# Nanobody edits against a CARDB domain-containing protein

Target, a CARDB domain-containing protein: MGFICKQSNPSATTLTTLYTVPAVTETVVSTFTVCNRSATPTSFRIAIRPAGAAISNEHYLYYDVAIAGNDTFAATIGATLSTTDVVSVYATLATLTFQLFGQENAT

Starting nanobody (VHH), numbered sequentially along the chain: QVQLVESGGGLVQAGGSLRLSCAASGSTISDNDMGWYRQAPGKQRELVAAIRSDGMIKYADSVKGRFTLSRDNAKNTVYLQMNSLKPEDTAVYYCNVIKYTLYWGQGTQVTVSS

In silico complex, binder last:
């Protein structure tokens, strides 16, 4: 049980794991942020893959969402995740930092 | 990239025993969260036994006292010792590991005849 912060700087066009819910654990994600560290506009995706299932369209919370140069996207959504669920992120350019904030509880 | 291969499944009479192995290759998994799950036809996959990185082991109520999870770090392998098997234990058994992301094995069939 504890508060968590997970971070990732994915390579361009590469679906990348940000966070995997540990064994025997449930997680509430309070907030996602995406920071564009470049002046060049780009786009991002965030997906939740139940039990690590292969990526599919229904997994996306955000798909090719535009983000302006030197700007930050933030969403406080209260996503509830079960053990082995995987949060995956994708950046069109390798200029984005993703962060995930939440709390893990042992079950 | 981690690859997991389950082995040790097969046909066994009720009351018998099997030991399943989950061998990992491509990376060392000595302190990672790992688990055994099973899925019978037409049912949802369910937890059988899991070990967390902090050493906590949880068993499903239906297998407590009969199944034992163990880890051999030298062989990069996790085991599930299954004793006193019942027909209800018939399923495909899958192992997983969490190392950065989630990896699943392909599964091994366990069939328990009455």
């Amino acid at each position: 049980m504890g508060f968590i912060c997970k971070q990732s700087n994915p390579s361009a066009t590469t679906l990348t794991t940000l966070y995997t819910v540990p064994a025997v654990t449930e997680t509430v994600v309070s907030t996602f942020t995406v920071c564009n560290r470049s002046a060049t506009p780009t786009s991002f995706r965030i997906a939740i893959r139940p039990a690590g299932a292969a990526i599919s369209n229904e997994h996306y919370l955000y798909y090719d969402v535009a983000i302006a140069g030197n700007d930050t996207f933030a969403a406080t959504i209260g996503a509830t995740l079960s053990t082995t669920d995987v949060v995956s992120v994708y950046a069109t350019l390798a200029t984005l930092t993703f962060q995930l904030f939440g709390q893990e509880n042992a079950t | 990239q981690v690859q997991l291969v389950e082995s040790g499944g097969g046909l066994v009479q009720a009351g018998g025993s099997l030991r399943l192995s989950c061998a990992a290759s491509g990376s060392t998994i000595s302190d990672n969260d790992m688990g055994w799950y099973r899925q019978a036809p037409g049912k949802q996959r369910e937890l059988v036994a899991a070990i967390r990185s902090d050493g906590m082991i949880k068993y499903a109520d239906s297998v407590k006292g009969r199944f034992t999870l163990s880890r051999d770090n030298a062989k990069n392998t996790v085991y599930l010792q299954m004793n006193s098997l019942k027909p209800e234990d018939t399923a495909v058994y899958y192992c997983n590991v969490i190392k950065y992301t989630l990896y699943w094995g392909q599964g091994t069939q366990v069939t328990v005849s009455s």

All structures and binding effects below are computational predictions, and none was measured experimentally.

## A50I

A first look at A50I predicted a large loss of binding. In the starting design, the initial baseline, CDR2 residue A50 only grazed target A23 and V24. The mutant could not be placed reliably on the target, perhaps because branched isoleucine needs more room than this site offers.

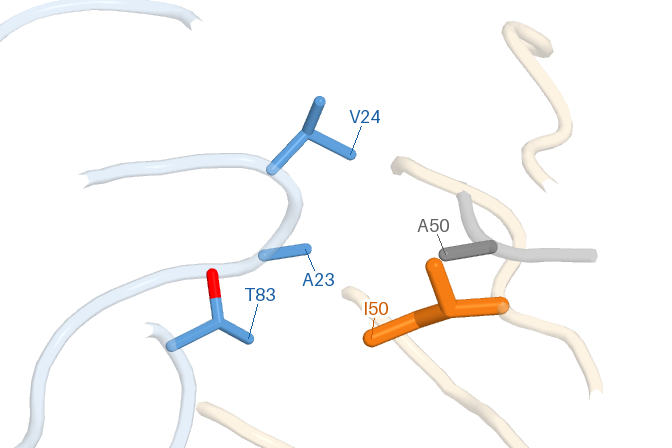
A50I near target A23, V24 and T83, with the old side chain gray, the new one orange and target residues blue. Only one of the repeated predictions is pictured each time, with dashes for its possible hydrogen bonds; the text follows the consensus of the predictions, so the two can differ.

## A50N/T101I

The A50N/T101I variant showed much poorer predicted binding and had no dependable pose. In the baseline, CDR3 residue T101 lay against target T17 and hydrogen-bonded to it. Isoleucine lacks the hydroxyl for such a bond, while asparagine added bulk and polarity at binder position 50. Either edit could have been responsible.

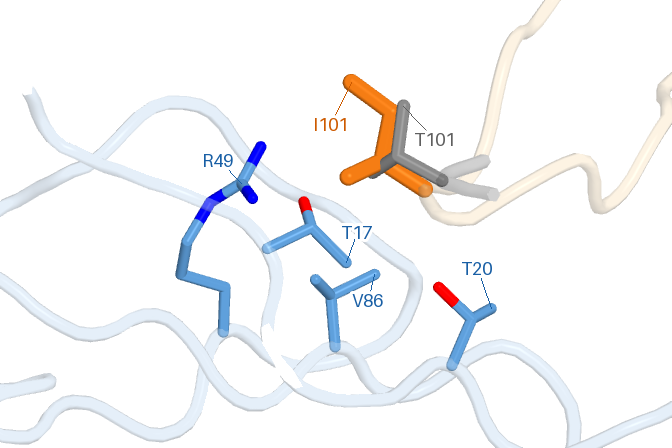
T101I, overlaid on the baseline pose, near target T17, T20, R49 and V86.

## L102Y

L102Y was predicted to impair binding severely. CDR3 residue L102 had rested against target A51 and T84, but no convincing complex emerged with tyrosine. Its rigid ring may have been too large for that space.

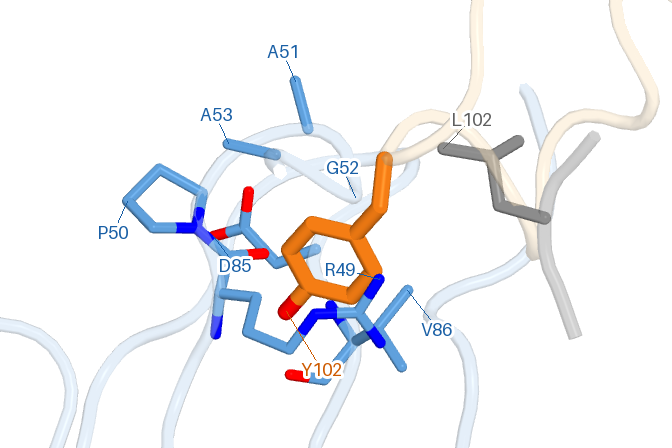
L102Y, overlaid on the baseline pose, near target R49, A51, G52 and V86.

## T101P

In the T101P variant, modelled recognition of the target was far poorer, and the binding orientation was uncertain. Proline has neither a hydroxyl nor a backbone NH, so it probably could not maintain the hydrogen bond to target T17. It may also have distorted CDR3.

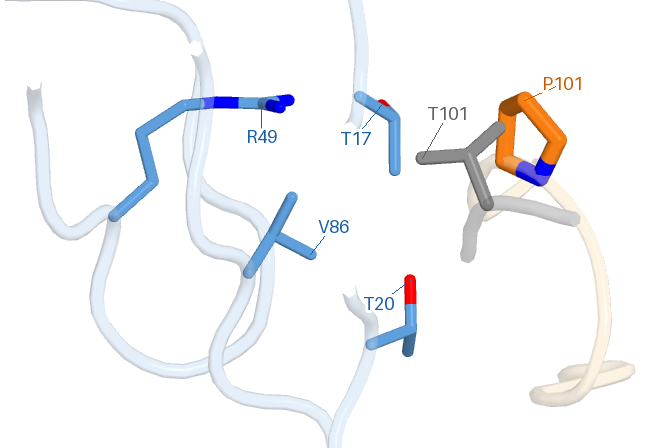
T101P near target T17, T20, R49 and V86.

## M34A

On computed binding, M34A seemed to help, and it became the baseline. Neither methionine nor alanine at this CDR1 position touched the target consistently, so contacts did not explain the gain. This side chain usually faces the nanobody core, and shortening it may have let nearby loops settle differently.

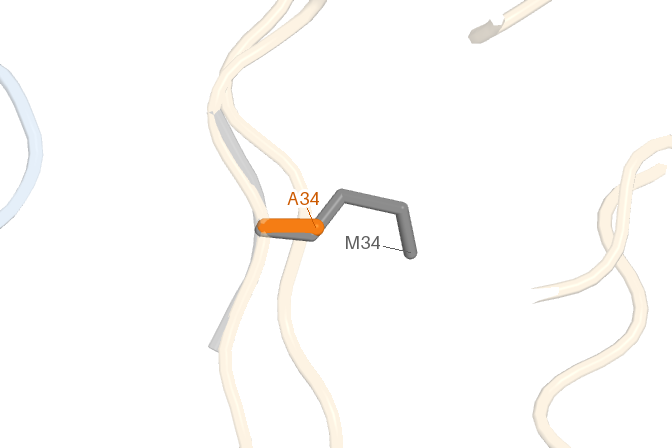
M34A, with no target residue close enough to be drawn.

## D33I/M56L

The D33I/M56L variant showed far weaker predicted binding, with no reliable placement. CDR1 residue D33 had contacted target P22 and A23 and hydrogen-bonded to the A23 backbone, while CDR2 residue M56 lay against target V24. An isoleucine side chain cannot form that bond, and leucine is less flexible than methionine. Their effects could not be separated.

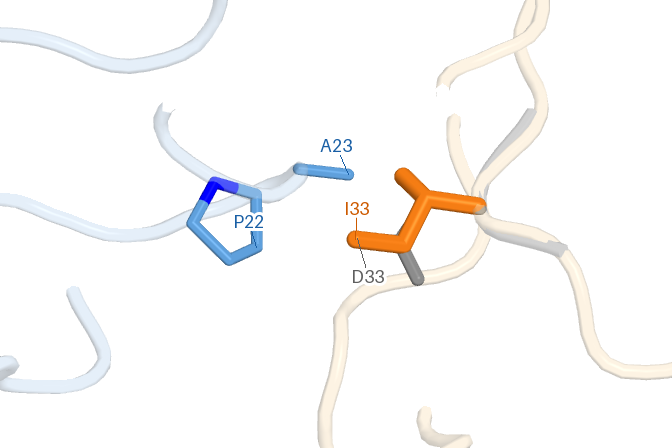
D33I, overlaid on the baseline pose, near target P22 and A23.

## L102K

L102K appeared, in the predictions, to impair binding greatly. A compact hydrophobic contact with target A51 and T84 gave way to an unresolved pose. Lysine is longer than leucine, and its positive charge may have been unwelcome near target R49.

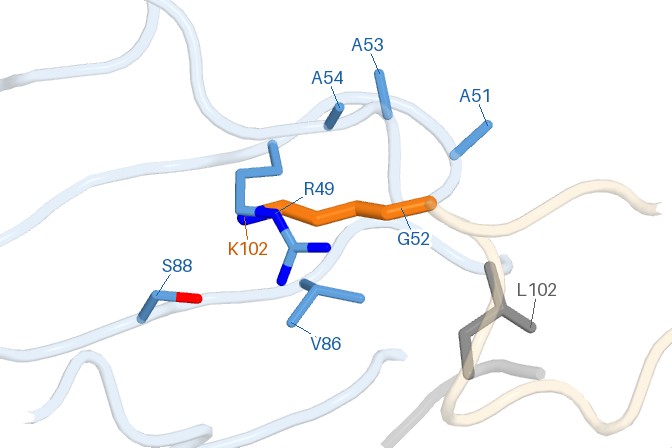
L102K, overlaid on the baseline pose, near target R49, A51, G52 and V86.

## R52G/L102E

In the R52G/L102E variant, predicted recognition was much poorer, and no trustworthy complex was obtained. Glycine removed the CDR2 side chain that had covered target A23 and V24. Glutamate put a charge where leucine had met target A51 and T84. Both were plausible liabilities, but neither was tested alone.

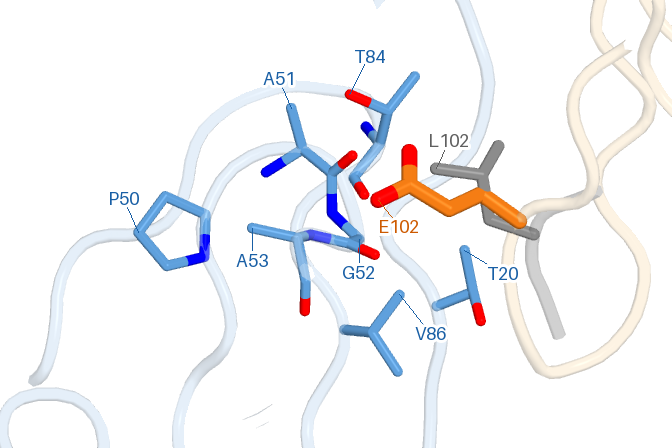
L102E, overlaid on the baseline pose, near target A51, G52, T84 and V86.

## A50L/L102Q

A first look at A50L/L102Q suggested a steep fall in computed binding, without a well-defined pose. Leucine enlarged the binder residue beside target A23 and V24, and glutamine made the one facing target A51 and T84 polar. The result was consistent with crowding at position 50, although the glutamine could equally have caused it.

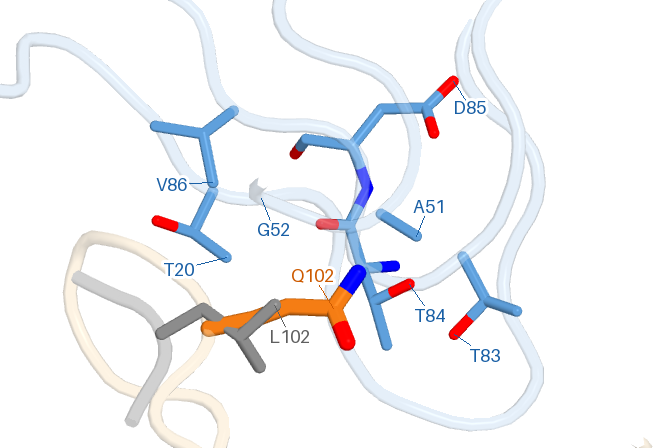
L102Q, overlaid on the baseline pose, near target A51, G52, T84 and V86.

## Y100G/T101D

The Y100G/T101D variant showed better predicted binding, and both CDR3 edits joined M34A in the baseline. G100 kept the hydrogen bond that Y100 had made to target T20, which used the binder's backbone and needed no aromatic ring. D101, like threonine, lay against target T17 and hydrogen-bonded to it. Meanwhile, binder L102 exchanged its contact with target A51 for one with V86. Glycine's flexibility or aspartate's charge may have helped the loop settle, but neither edit could be credited individually.

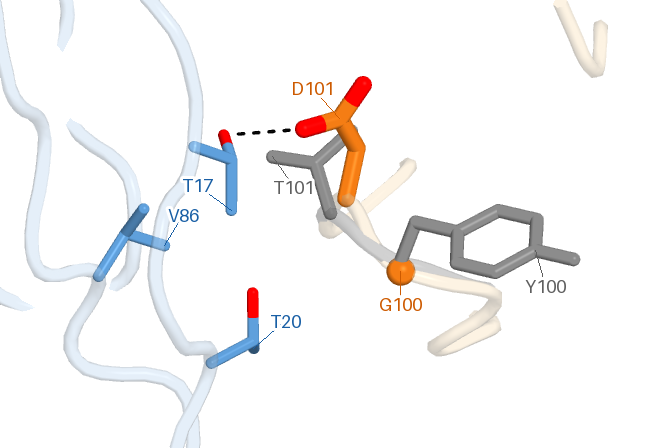
Y100G/T101D near target T17, T20 and V86.

## R52H

R52H appeared to have little effect on modelled binding, and the baseline retained arginine. Binder R52 by now touched target M1, A23 and V24, whereas histidine kept M1 and V24 but lost A23. This suggested that the position served mainly as a packing surface, with little need for arginine's full charge or reach.

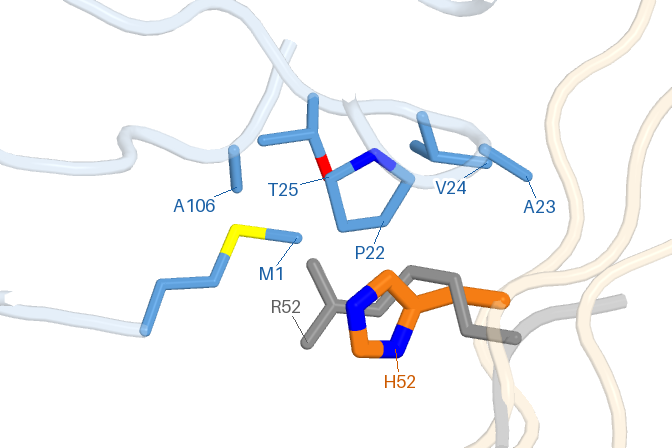
R52H near target M1, A23 and V24.

## D33S

In the D33S variant, predicted recognition was far poorer. Serine preserved both the contact with target A23 and the hydrogen bond to its backbone, but no longer reached target P22. Binder framework residue W104 also lost its hydrogen bond to the backbone of target A51. Bonding to A23 was thus apparently insufficient, and aspartate's size or charge may have helped seat the wider interface.

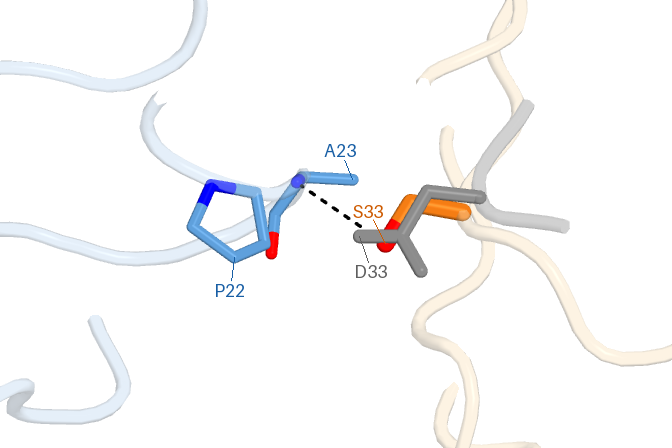
D33S near target P22 and A23.

## L102A

On computed binding, L102A seemed beneficial, and it was carried into the baseline. Leucine had contacted target T84 and V86, whereas alanine touched only T84. Its neighbors gained, however: binder I98 reached target T84, and binder D101 formed a salt bridge with target R49 and settled against V86. D101 gave up its packing against target T17 but kept the hydrogen bond. The smaller side chain probably allowed CDR3 to fit more closely.

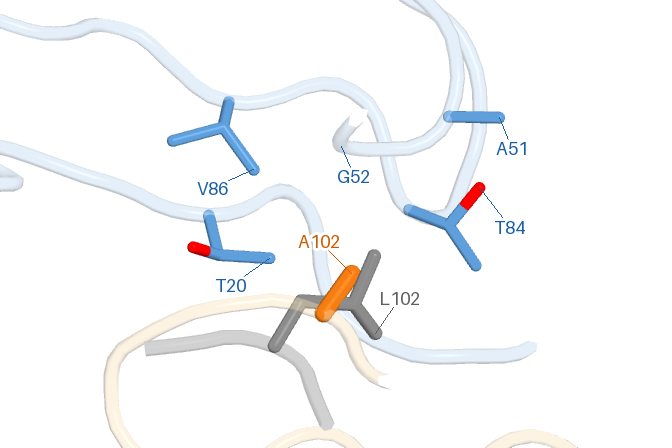
L102A near target T20, A51, T84 and V86.

## I98L/D101K

The I98L/D101K variant showed much weaker predicted binding and could not be positioned with confidence. CDR3 residue I98 had fitted against target T20, P22 and T84, and leucine branches differently. Lysine reversed the charge that had paired with target R49. Repulsion was a likely contributor, although the two edits were not separated.

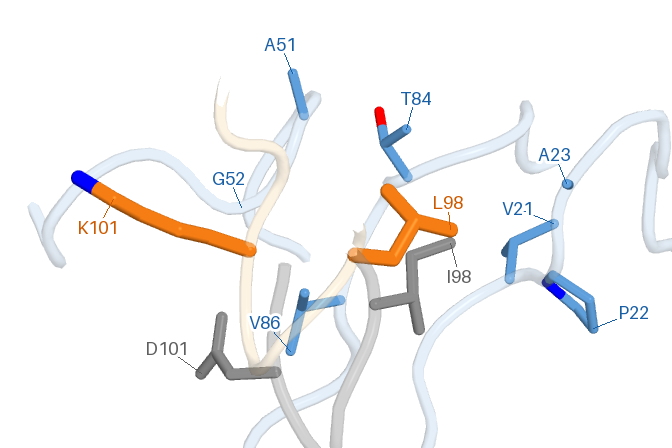
I98L/D101K near target P22, A23, T84 and V86.

## A102D

A102D was predicted to impair binding substantially. Aspartate kept alanine's contact with target T84, added T20 and G52, and hydrogen-bonded to the G52 backbone. Binder D101, however, lost its salt bridge to target R49 and its contact with V86. A larger, similarly charged neighbor may have displaced D101, at a cost the new contacts did not repay.

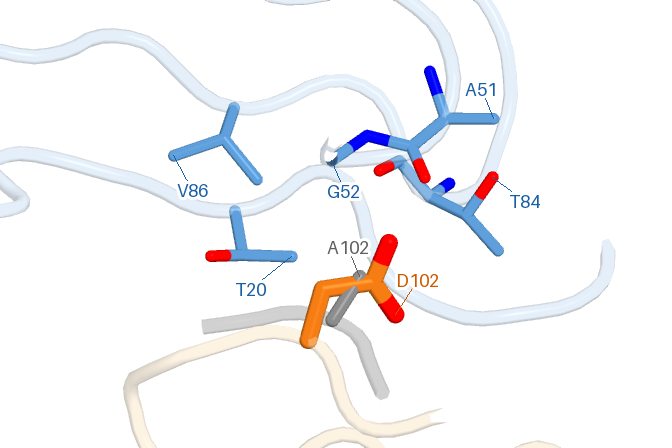
A102D near target T20, G52, T84 and V86.

## D101M

In the D101M variant, computed recognition was much poorer, and no credible pose was found. Methionine might have suited target V86, but it could replace neither the salt bridge to R49 nor, effectively, the hydrogen bond to T17. This single edit supported the importance of polar chemistry at binder position 101.

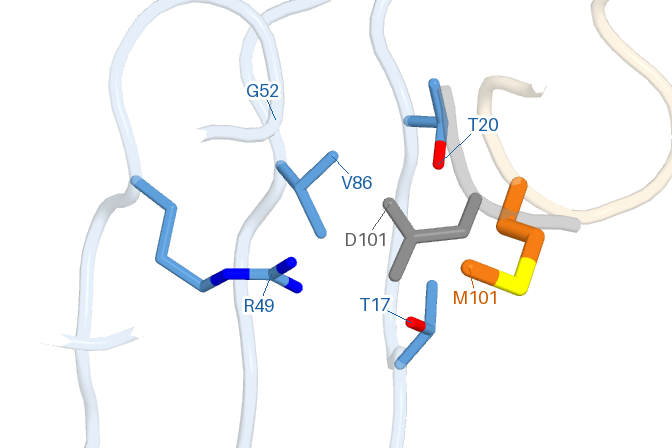
D101M near target T17, R49 and V86.

## D33E/R52F

A first look at D33E/R52F indicated a large drop in predicted binding. The nanobody shifted on the target: E33 left target A23 for a salt bridge with R49, and F52 lay against V86 instead of M1, A23 and V24. Binder M56 lost target V24, and binder I98 lost T84. The new contacts apparently did not compensate for the original arrangement, and the shift could not be assigned to either edit.

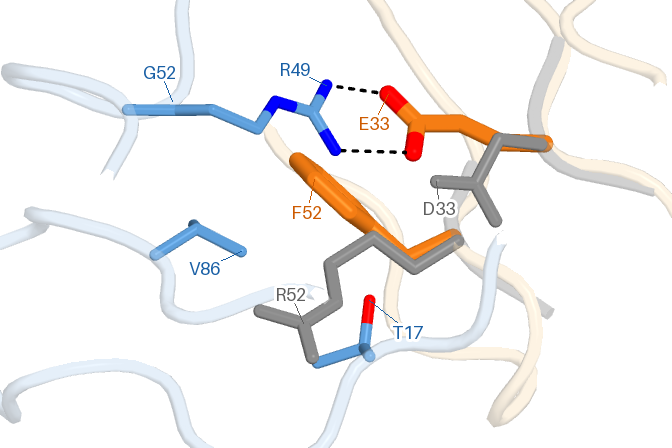
D33E/R52F near target T17, R49, G52 and V86, with the baseline binder overlaid on the new pose.

## The final design

The best design combined M34A/Y100G/T101D/L102A. It was predicted to bind far better than the starting nanobody, and its interface was modelled with confidence.

Final sequence: QVQLVESGGGLVQAGGSLRLSCAASGSTISDNDAGWYRQAPGKQRELVAAIRSDGMIKYADSVKGRFTLSRDNAKNTVYLQMNSLKPEDTAVYYCNVIKGDAYWGQGTQVTVSS

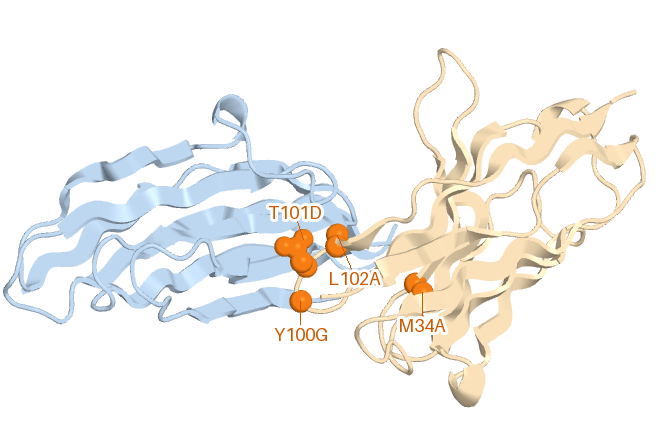
The final complex, with the target pale blue, the binder pale orange and the M34A/Y100G/T101D/L102A side chains as orange spheres.

## What the predictions favor

The predictions favored a compact CDR3 with a short acidic residue at binder position 101, where aspartate hydrogen-bonded to target T17, paired with R49 and contacted V86. Glycine sufficed at position 100, whose backbone bonded to target T20. Position 102 did best with small, nonpolar alanine against target T84. On either side, I98 supplied a branched hydrophobic surface for target T20, P22 and T84, while W104 touched T84 and bonded to the A51 backbone.

Around target A23 and V24, the favored arrangement kept binder D33 bonded to the A23 backbone, with arginine or histidine packing at position 52. Binder M56 and K58 lay against V24, and K58 also bonded to the backbone of target T107. Alanine was preferred at binder positions 34 and 50.

The predictions argued against enlarging position 50, replacing D33, putting proline or a hydrophobic or positive side chain at 101, and putting an aromatic or charged one at 102, although some of this evidence came from paired edits. New contacts were not favored when they came at the expense of the D101 salt bridge or the established pose.